Side-chain changes in a minibinder against an SRPBCC domain-containing protein

The target was an SRPBCC domain-containing protein from Vibrionaceae.

Target sequence: MPIFSSHALLAASMSASAMLGAKSVHTEIIIPSEPENVWQVLTDIERYQEWNPAITLVSGKLEVGNKVTYYFQETESKGANISSEVIEITPSTHLNHKGGIWGVITFDQHYHLESHELGTKFTIHEDYTGVYVNFWDESHTRLQYQKMAGALKVRVLDLYPSE

Starting binder sequence: NALTIMQFKLFLALLDAYMAEQKAKIAAEEAKKKPSGKDKDKLNEYKSNYNMAQQIYDNADKLYKEAQQ

A model of the two together, with the target as the first chain:
């Protein structure tokens, strides 16, 4: 989920046209636990504040069609409440949120869980589109999702220790 | 540069219009006498939309002013 940090020189980028920018971030790790265990932790959004360094729940319930507001910590000094719509919930497989401001910047966030010989392949992939994307630095969000993925692994193994 | 300035001002005008829309939605939700749990979720949504747009506006305006120096 993006928080709008300033980076690019706005005037130079907008001189050609009001072009829609496109960027993405992608993080994946192997968690040595079954997809069902990873899913239970990932979808327990009310407990994010106990372990998730990037995202905590502000309001809403995780149901398809609902709006859920999260606090997203983009940097150590910047964070914001981000509203999103729950697009898809496929148990132990896929969770999708979409949000943002049409024409300005929109995000399409995907969590994927796939069974793996060593446990679960967990993926965070988020696509961004909009005019502001041309001036927005996605690297801070990429880092926060990497931290979240690592913290998810730790939390899952704490709650579901392997034999 | 003149086209860039006009495009930038149109972008800020879009954000202003969006913020005004969210502010009206906030006022409408705050006027409800018996808000439901879903009404509280809507209020949080509209507030977050407003704050996100305001942050983008302020950031874009700051970048523009710095580029003029």

All structures and binding outcomes described here were computed by a model, and none was measured.

1. The first variant changed binder phenylalanine 11 to asparagine in helix 1 and alanine 53 to serine in helix 2. It was expected to be a far weaker binder than the start, which remained the parent sequence. Phe11 had rested against target Met14, Val104, Val131 and Tyr132, while Ala53 only grazed target Ile101. The variant could not be placed reliably on the target. A polar amide facing that hydrophobic patch seemed the likelier cause, but the mutations were not tested separately.

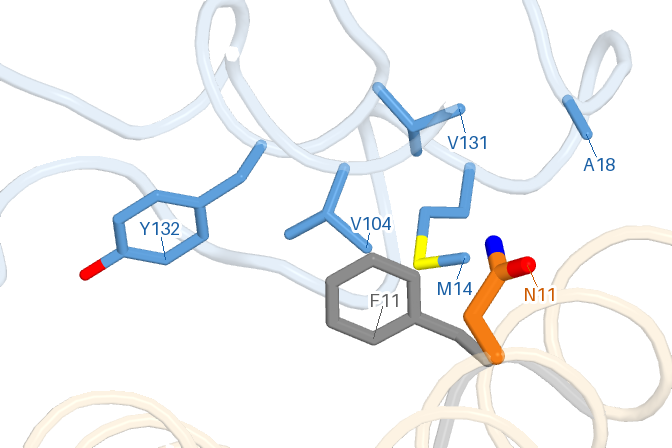
Phenylalanine 11 to asparagine, overlaid on the parent pose near target Met14, Val104, Val131 and Tyr132, with the old side chain gray, the new one orange and target residues blue. Each close-up shows one of several predicted models, with close polar atoms joined by dashes; some don't hold up in repeat predictions, and the text doesn't count them.

2. Mutating leucine 14 to lysine in binder helix 1 gave what was expected to be a much weaker binder, and leucine was retained. Leu14 had lain against target Val104, whereas the lysine variant had no dependable binding geometry. Valine offers nothing to compensate a partly buried charge, which may explain the loss.

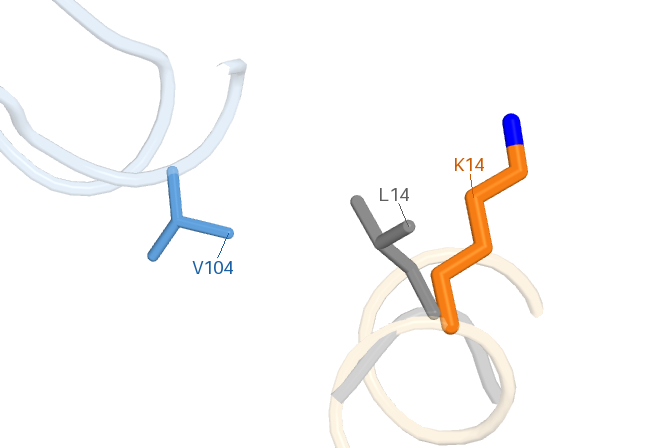
Leucine 14 to lysine, overlaid on the parent pose beside target Val104.

3. With methionine 52 changed to leucine in helix 2, the design was expected to be a weaker binder, so the parent sequence stood. Met52 had contacted target Gly100 and Ile101; Leu52 kept Ile101 but exchanged Gly100 for Ile82. Both side chains are hydrophobic, suggesting that the shorter reach or different shape of leucine suited this site less well.

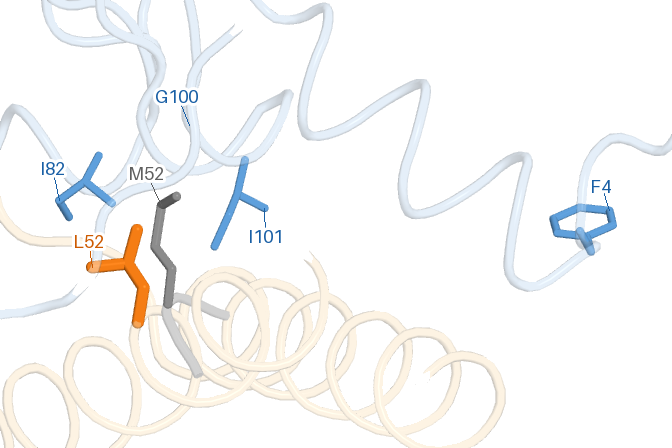
Methionine 52 to leucine, with target Phe4, Ile82, Gly100 and Ile101.

4. Isoleucine 56 to valine, also in binder helix 2, was expected to weaken binding greatly and was not kept. Ile56 had touched target Val104 and Tyr132, and with valine the model found no convincing arrangement of the complex. Valine is just one carbon smaller, so the position appeared to need enough bulk to reach the target surface.

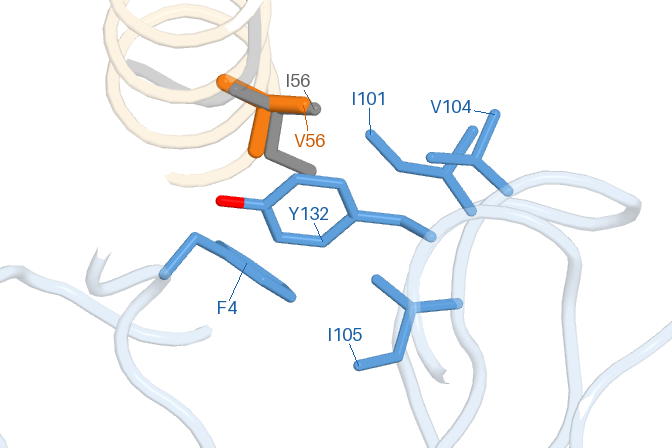
Isoleucine 56 to valine, overlaid on the parent pose near target Ile101, Val104, Ile105 and Tyr132.

5. The next mutation was aspartate 41 to lysine in binder helix 2. This variant was expected to be a far weaker binder and was set aside. Asp41 had only brushed target Ser59 and Gly60, yet the variant had no reliable placement. Reversing the charge may have been unfavorable near the target's lysines, but such marginal contacts did not explain the size of the loss.

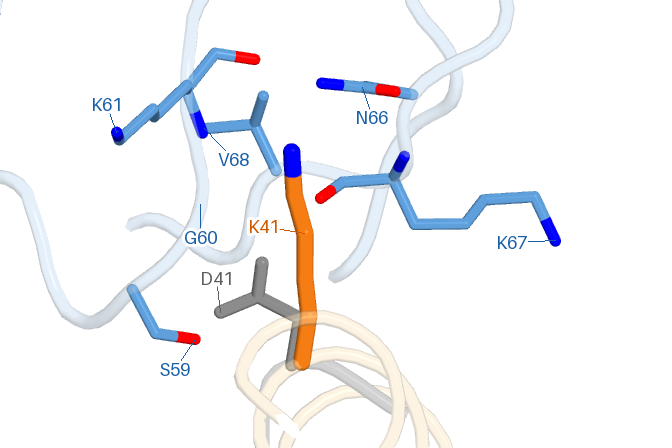
Aspartate 41 to lysine, overlaid on the parent pose near target Ser59, Gly60, Lys61 and Lys67.

6. Changing asparagine 44 to isoleucine in helix 2 produced a design expected to be a far stronger binder, and it became the parent sequence. Asn44 had touched target Ser59 and formed a hydrogen bond with it. Ile44 gave up that bond but lay against both Ser59 and Thr69 on the target's strands. Elsewhere, binder Ala17 gained contacts with target Ser6 and His7. An exposed hydrogen bond competes with water and often contributes little, so covering the strand surface with a branched nonpolar group was plausibly worth more.

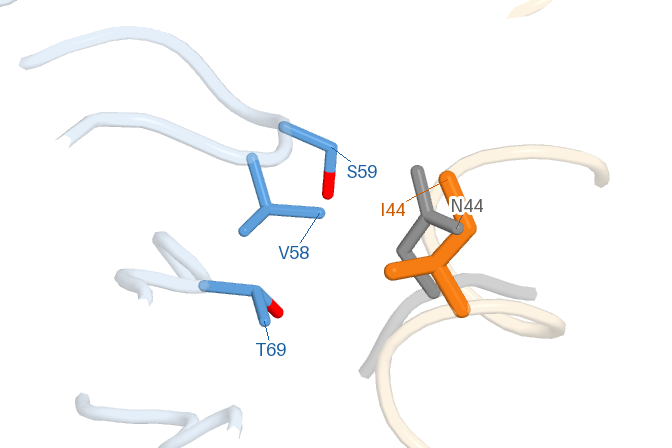
Asparagine 44 to isoleucine, with target Val58, Ser59 and Thr69.

7. Glutamate 21 to asparagine in binder helix 1 was paired with serine 48 to phenylalanine in helix 2. The result was expected to be a much weaker binder, and neither mutation was kept. Glu21 had hydrogen-bonded to target Ser5 and the backbone of His7, while Ser48 sat against target Asn81. The variant's position on the target was uncertain. The shorter asparagine might have lost those bonds, or the large ring might have crowded Asn81; the pair could not distinguish these explanations.

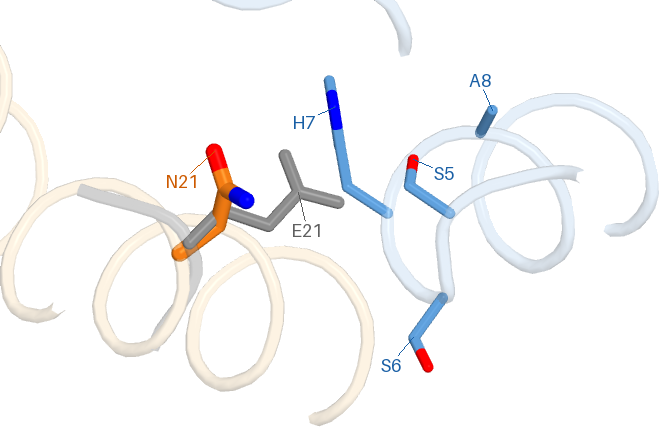
Glutamate 21 to asparagine, overlaid on the parent pose near target Ser5, Ser6, His7 and Ala8.

8. A variant changing binder isoleucine 56 to threonine was expected to be a far weaker binder, leaving the parent sequence unchanged. Thr56 still met target Tyr132 but no longer reached Val104. In helix 1, binder Leu10 lost target Met14, and binder Leu14 lost target His7 and Ala11. Threonine is about the size of valine and more polar, supporting the inference that a small side chain here left the interface underfilled.

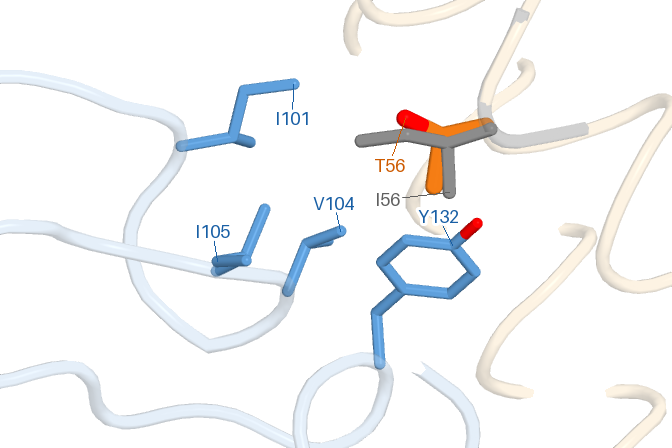
Isoleucine 56 to threonine, with target Ile101, Val104, Ile105 and Tyr132.

9. Two mutations in binder helix 2, aspartate 41 to threonine and isoleucine 56 to tyrosine, were together expected to leave binding about the same and were not carried forward. Thr41 turned a glancing contact with target Ser59 into a hydrogen bond. Tyr56 kept target Tyr132 and traded Val104 for Ile101 and Ile105. Binder Phe8 and Ala60 gained target Phe135, and binder Asn59 settled against Tyr132, while binder Ala17 lost target His7. A larger residue at 56 thus seemed tolerable, although the two mutations could have offset each other.

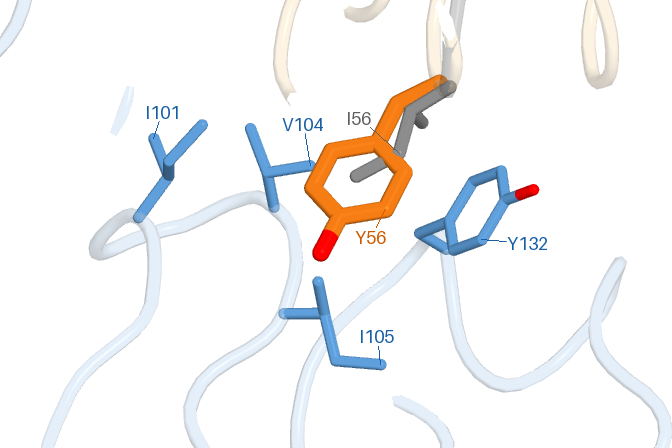
Isoleucine 56 to tyrosine, with target Ile101, Val104, Ile105 and Tyr132.

10. Isoleucine 5 to aspartate and glutamate 30 to arginine, both in binder helix 1, were expected to make a far weaker binder, and both were dropped. Neither original residue had a persistent target contact, and the variant had no trustworthy bound position. The contacts did not explain this result. Aspartate is a poor helix former, so an effect on the binder's own fold was one possibility.

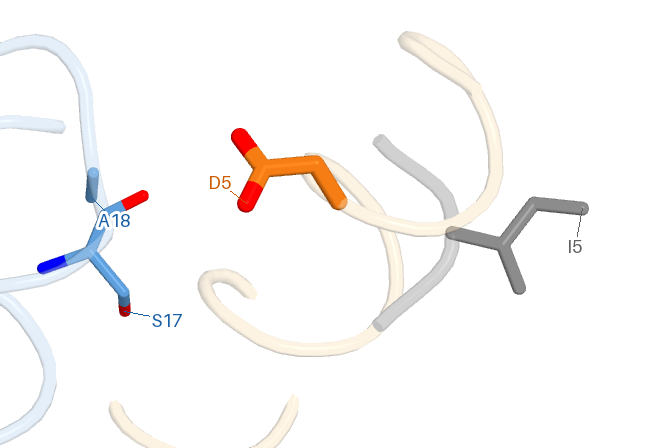
Isoleucine 5 to aspartate, overlaid on the parent pose near target Ser17 and Ala18.

11. This variant combined methionine 52 to tryptophan with asparagine 59 to histidine in helix 2. It was expected to be a stronger binder and became the parent sequence. In the preceding parent, Met52 had contacted only target Ile82; Trp52 spread across target Ala80, Ile82, Gly100, Ile101, Ile105 and Phe107. His59 preserved the hydrogen bond to target Tyr132 and also leaned against that residue, while binder Gln55 gained a hydrogen bond to the backbone of target Gly79. The broad indole ring plausibly filled a hydrophobic site more completely, but neither mutation could be credited alone.

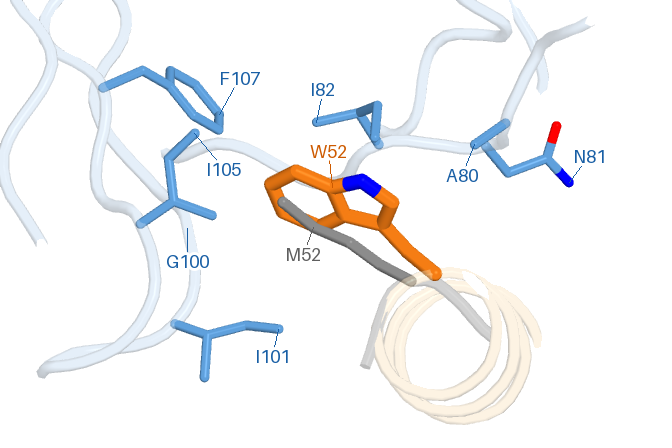
Methionine 52 to tryptophan, with target Ala80, Ile82, Gly100, Ile101, Ile105 and Phe107.

12. A stronger binder was expected from phenylalanine 11 to isoleucine in helix 1, and this mutation joined the parent sequence. Ile11 retained target Val131 and Tyr132, released Met14 and Val104, and reached Phe135. Binder Thr4 also gained Phe135, and binder Gln7 formed hydrogen bonds to the backbone of target Ala18 and Met19. Meanwhile, binder Leu10 and Leu14 lost target Met14, and Leu14 lost target His7. The smaller hydrophobic side chain may have let the beginning of helix 1 sit more favorably on the target.

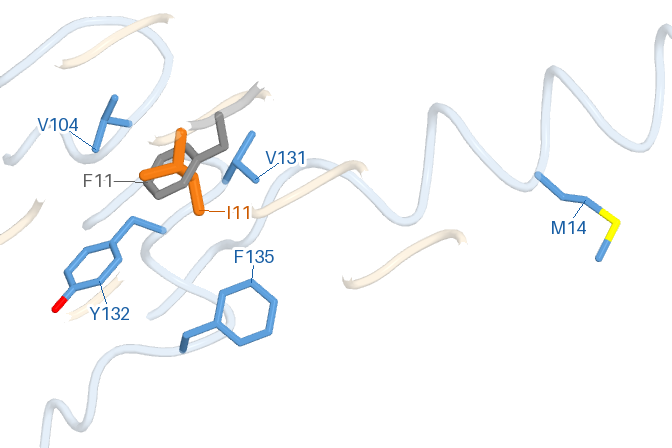
Phenylalanine 11 to isoleucine, with target Met14, Val104, Val131, Tyr132 and Phe135.

13. After mutation of glutamate 45 to serine in helix 2, the binder was expected to be about as strong as before, and glutamate stayed. A salt bridge to target Lys67 gave way to a hydrogen bond with target Ser83, and binder Leu63 lost contact with target Phe135. The charge pair therefore appeared replaceable by another polar interaction.

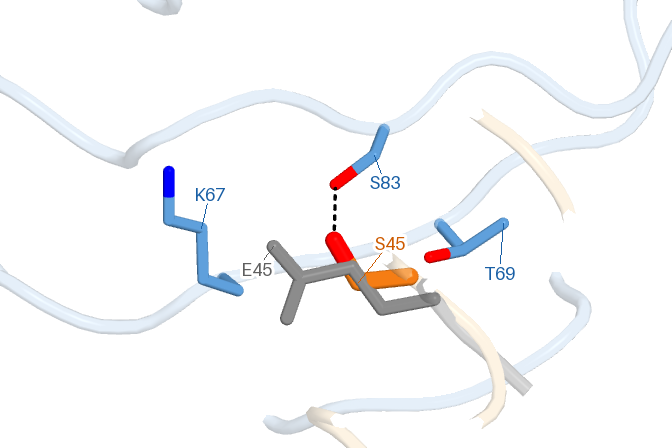
Glutamate 45 to serine, with target Lys67, Thr69 and Ser83.

14. Binder isoleucine 11 to leucine brought no clear change in expected binding, and the parent sequence was kept. Leu11 maintained the contacts with target Val131, Tyr132 and Phe135 and added Val104. This patch seemed to accept either aliphatic shape, with no evident reward for the extra contact.

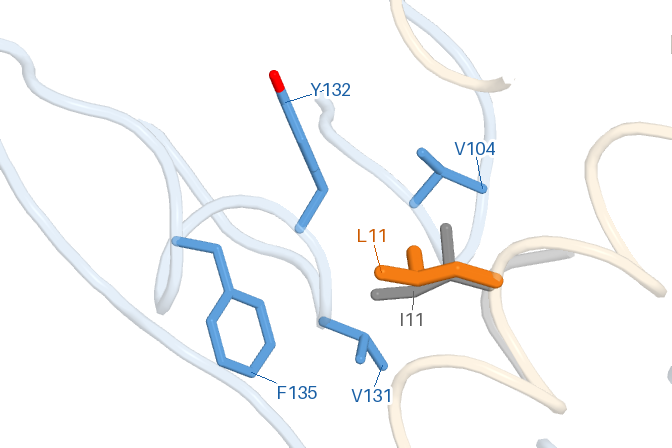
Isoleucine 11 to leucine, with target Val104, Val131, Tyr132 and Phe135.

15. Phenylalanine 8 to methionine in helix 1 was expected to give a comparable binder and was not adopted. Both side chains lay against target Phe135. A flexible nonpolar chain apparently served as well there as an aromatic ring.

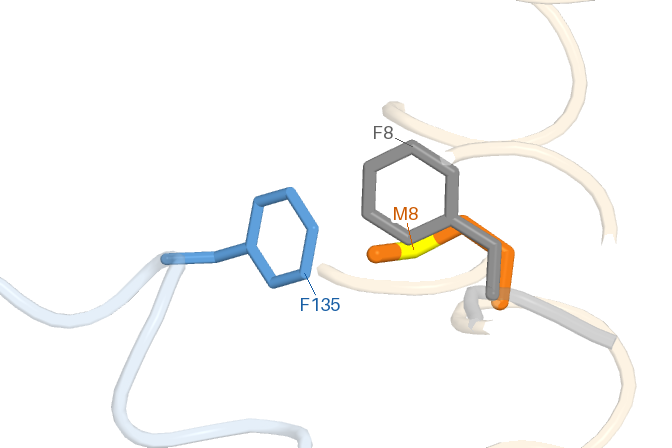
Phenylalanine 8 to methionine, with target Phe135.

16. When binder leucine 10 was changed to phenylalanine in helix 1, expected binding remained about level, so leucine was retained. Leu10 had touched target Met19, and Phe10 extended to Gly103 and Val131 as well. There seemed to be room for a ring, but the contacts did not explain why wider coverage brought no gain.

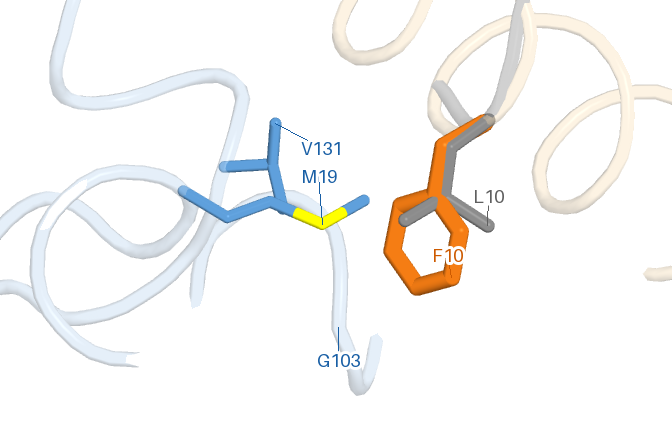
Leucine 10 to phenylalanine, with target Met19, Gly103 and Val131.

17. Glutamine 7 to lysine was combined with alanine 17 to glutamate in helix 1. The variant was expected to be a similarly strong binder and did not replace the parent sequence. Lys7 still lay against target Met19, Val131 and Phe135 and kept the hydrogen bond to the backbone of Ala18, but lost the one to Met19. Binder position 17 had no lasting contact with either side chain. The long carbon chain and donor tip of lysine probably reproduced much of glutamine's role.

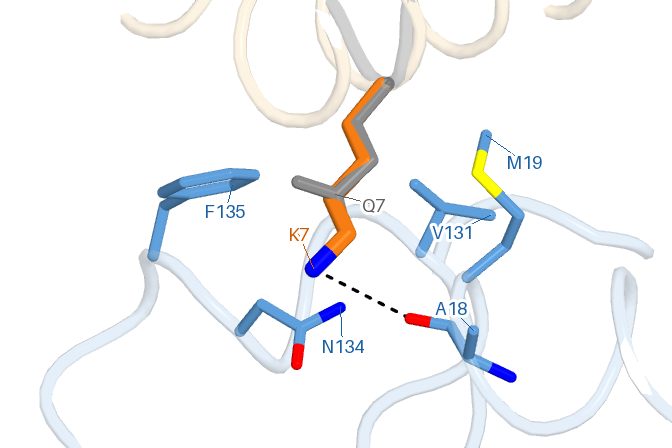
Glutamine 7 to lysine, with target Ala18, Met19, Val131 and Phe135.

The best design overall was variant 12, which was expected to be a far stronger binder than the start and had a confidently predicted interface. It carried phenylalanine 11 to isoleucine, asparagine 44 to isoleucine, methionine 52 to tryptophan and asparagine 59 to histidine.

Final binder sequence: NALTIMQFKLILALLDAYMAEQKAKIAAEEAKKKPSGKDKDKLIEYKSNYNWAQQIYDHADKLYKEAQQ

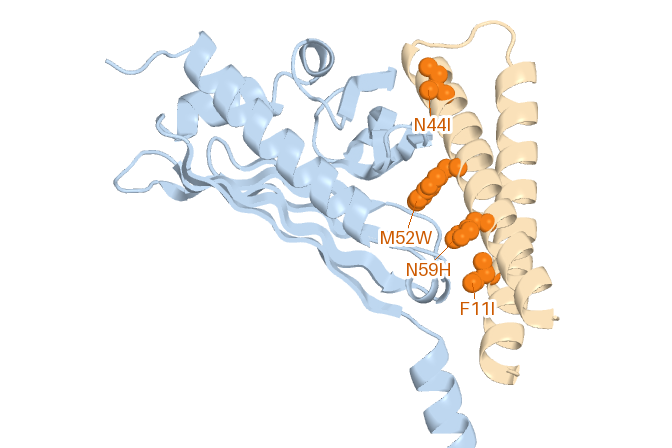
The whole final complex, with the target pale blue, the binder pale orange and side chains that differ from the start as orange spheres.

On binder helix 1, the predictions favored hydrophobic side chains: isoleucine or leucine at 11 against target Val131, Tyr132 and Phe135, and leucine at 14 against target Val104. Binder Leu15 and Tyr18 covered target Ile101 but were never varied. Binder positions 8 and 10 accepted other nonpolar residues, while 7 and 45 accepted other polar ones.

On helix 2, they favored isoleucine at 44 against target Ser59 and Thr69, and a residue at least as large as isoleucine at 56 beside target Tyr132. They also favored tryptophan at 52, among target Ile82, Ile101, Ile105 and Phe107, together with histidine at 59 hydrogen-bonded to Tyr132.

The predictions disfavored lysine at binder position 14 or 41, leucine at 52, and valine or threonine at 56. Three pairs also fared poorly, with the responsible mutation unresolved: Asn11 with Ser53, Asn21 with Phe48, and Asp5 with Arg30.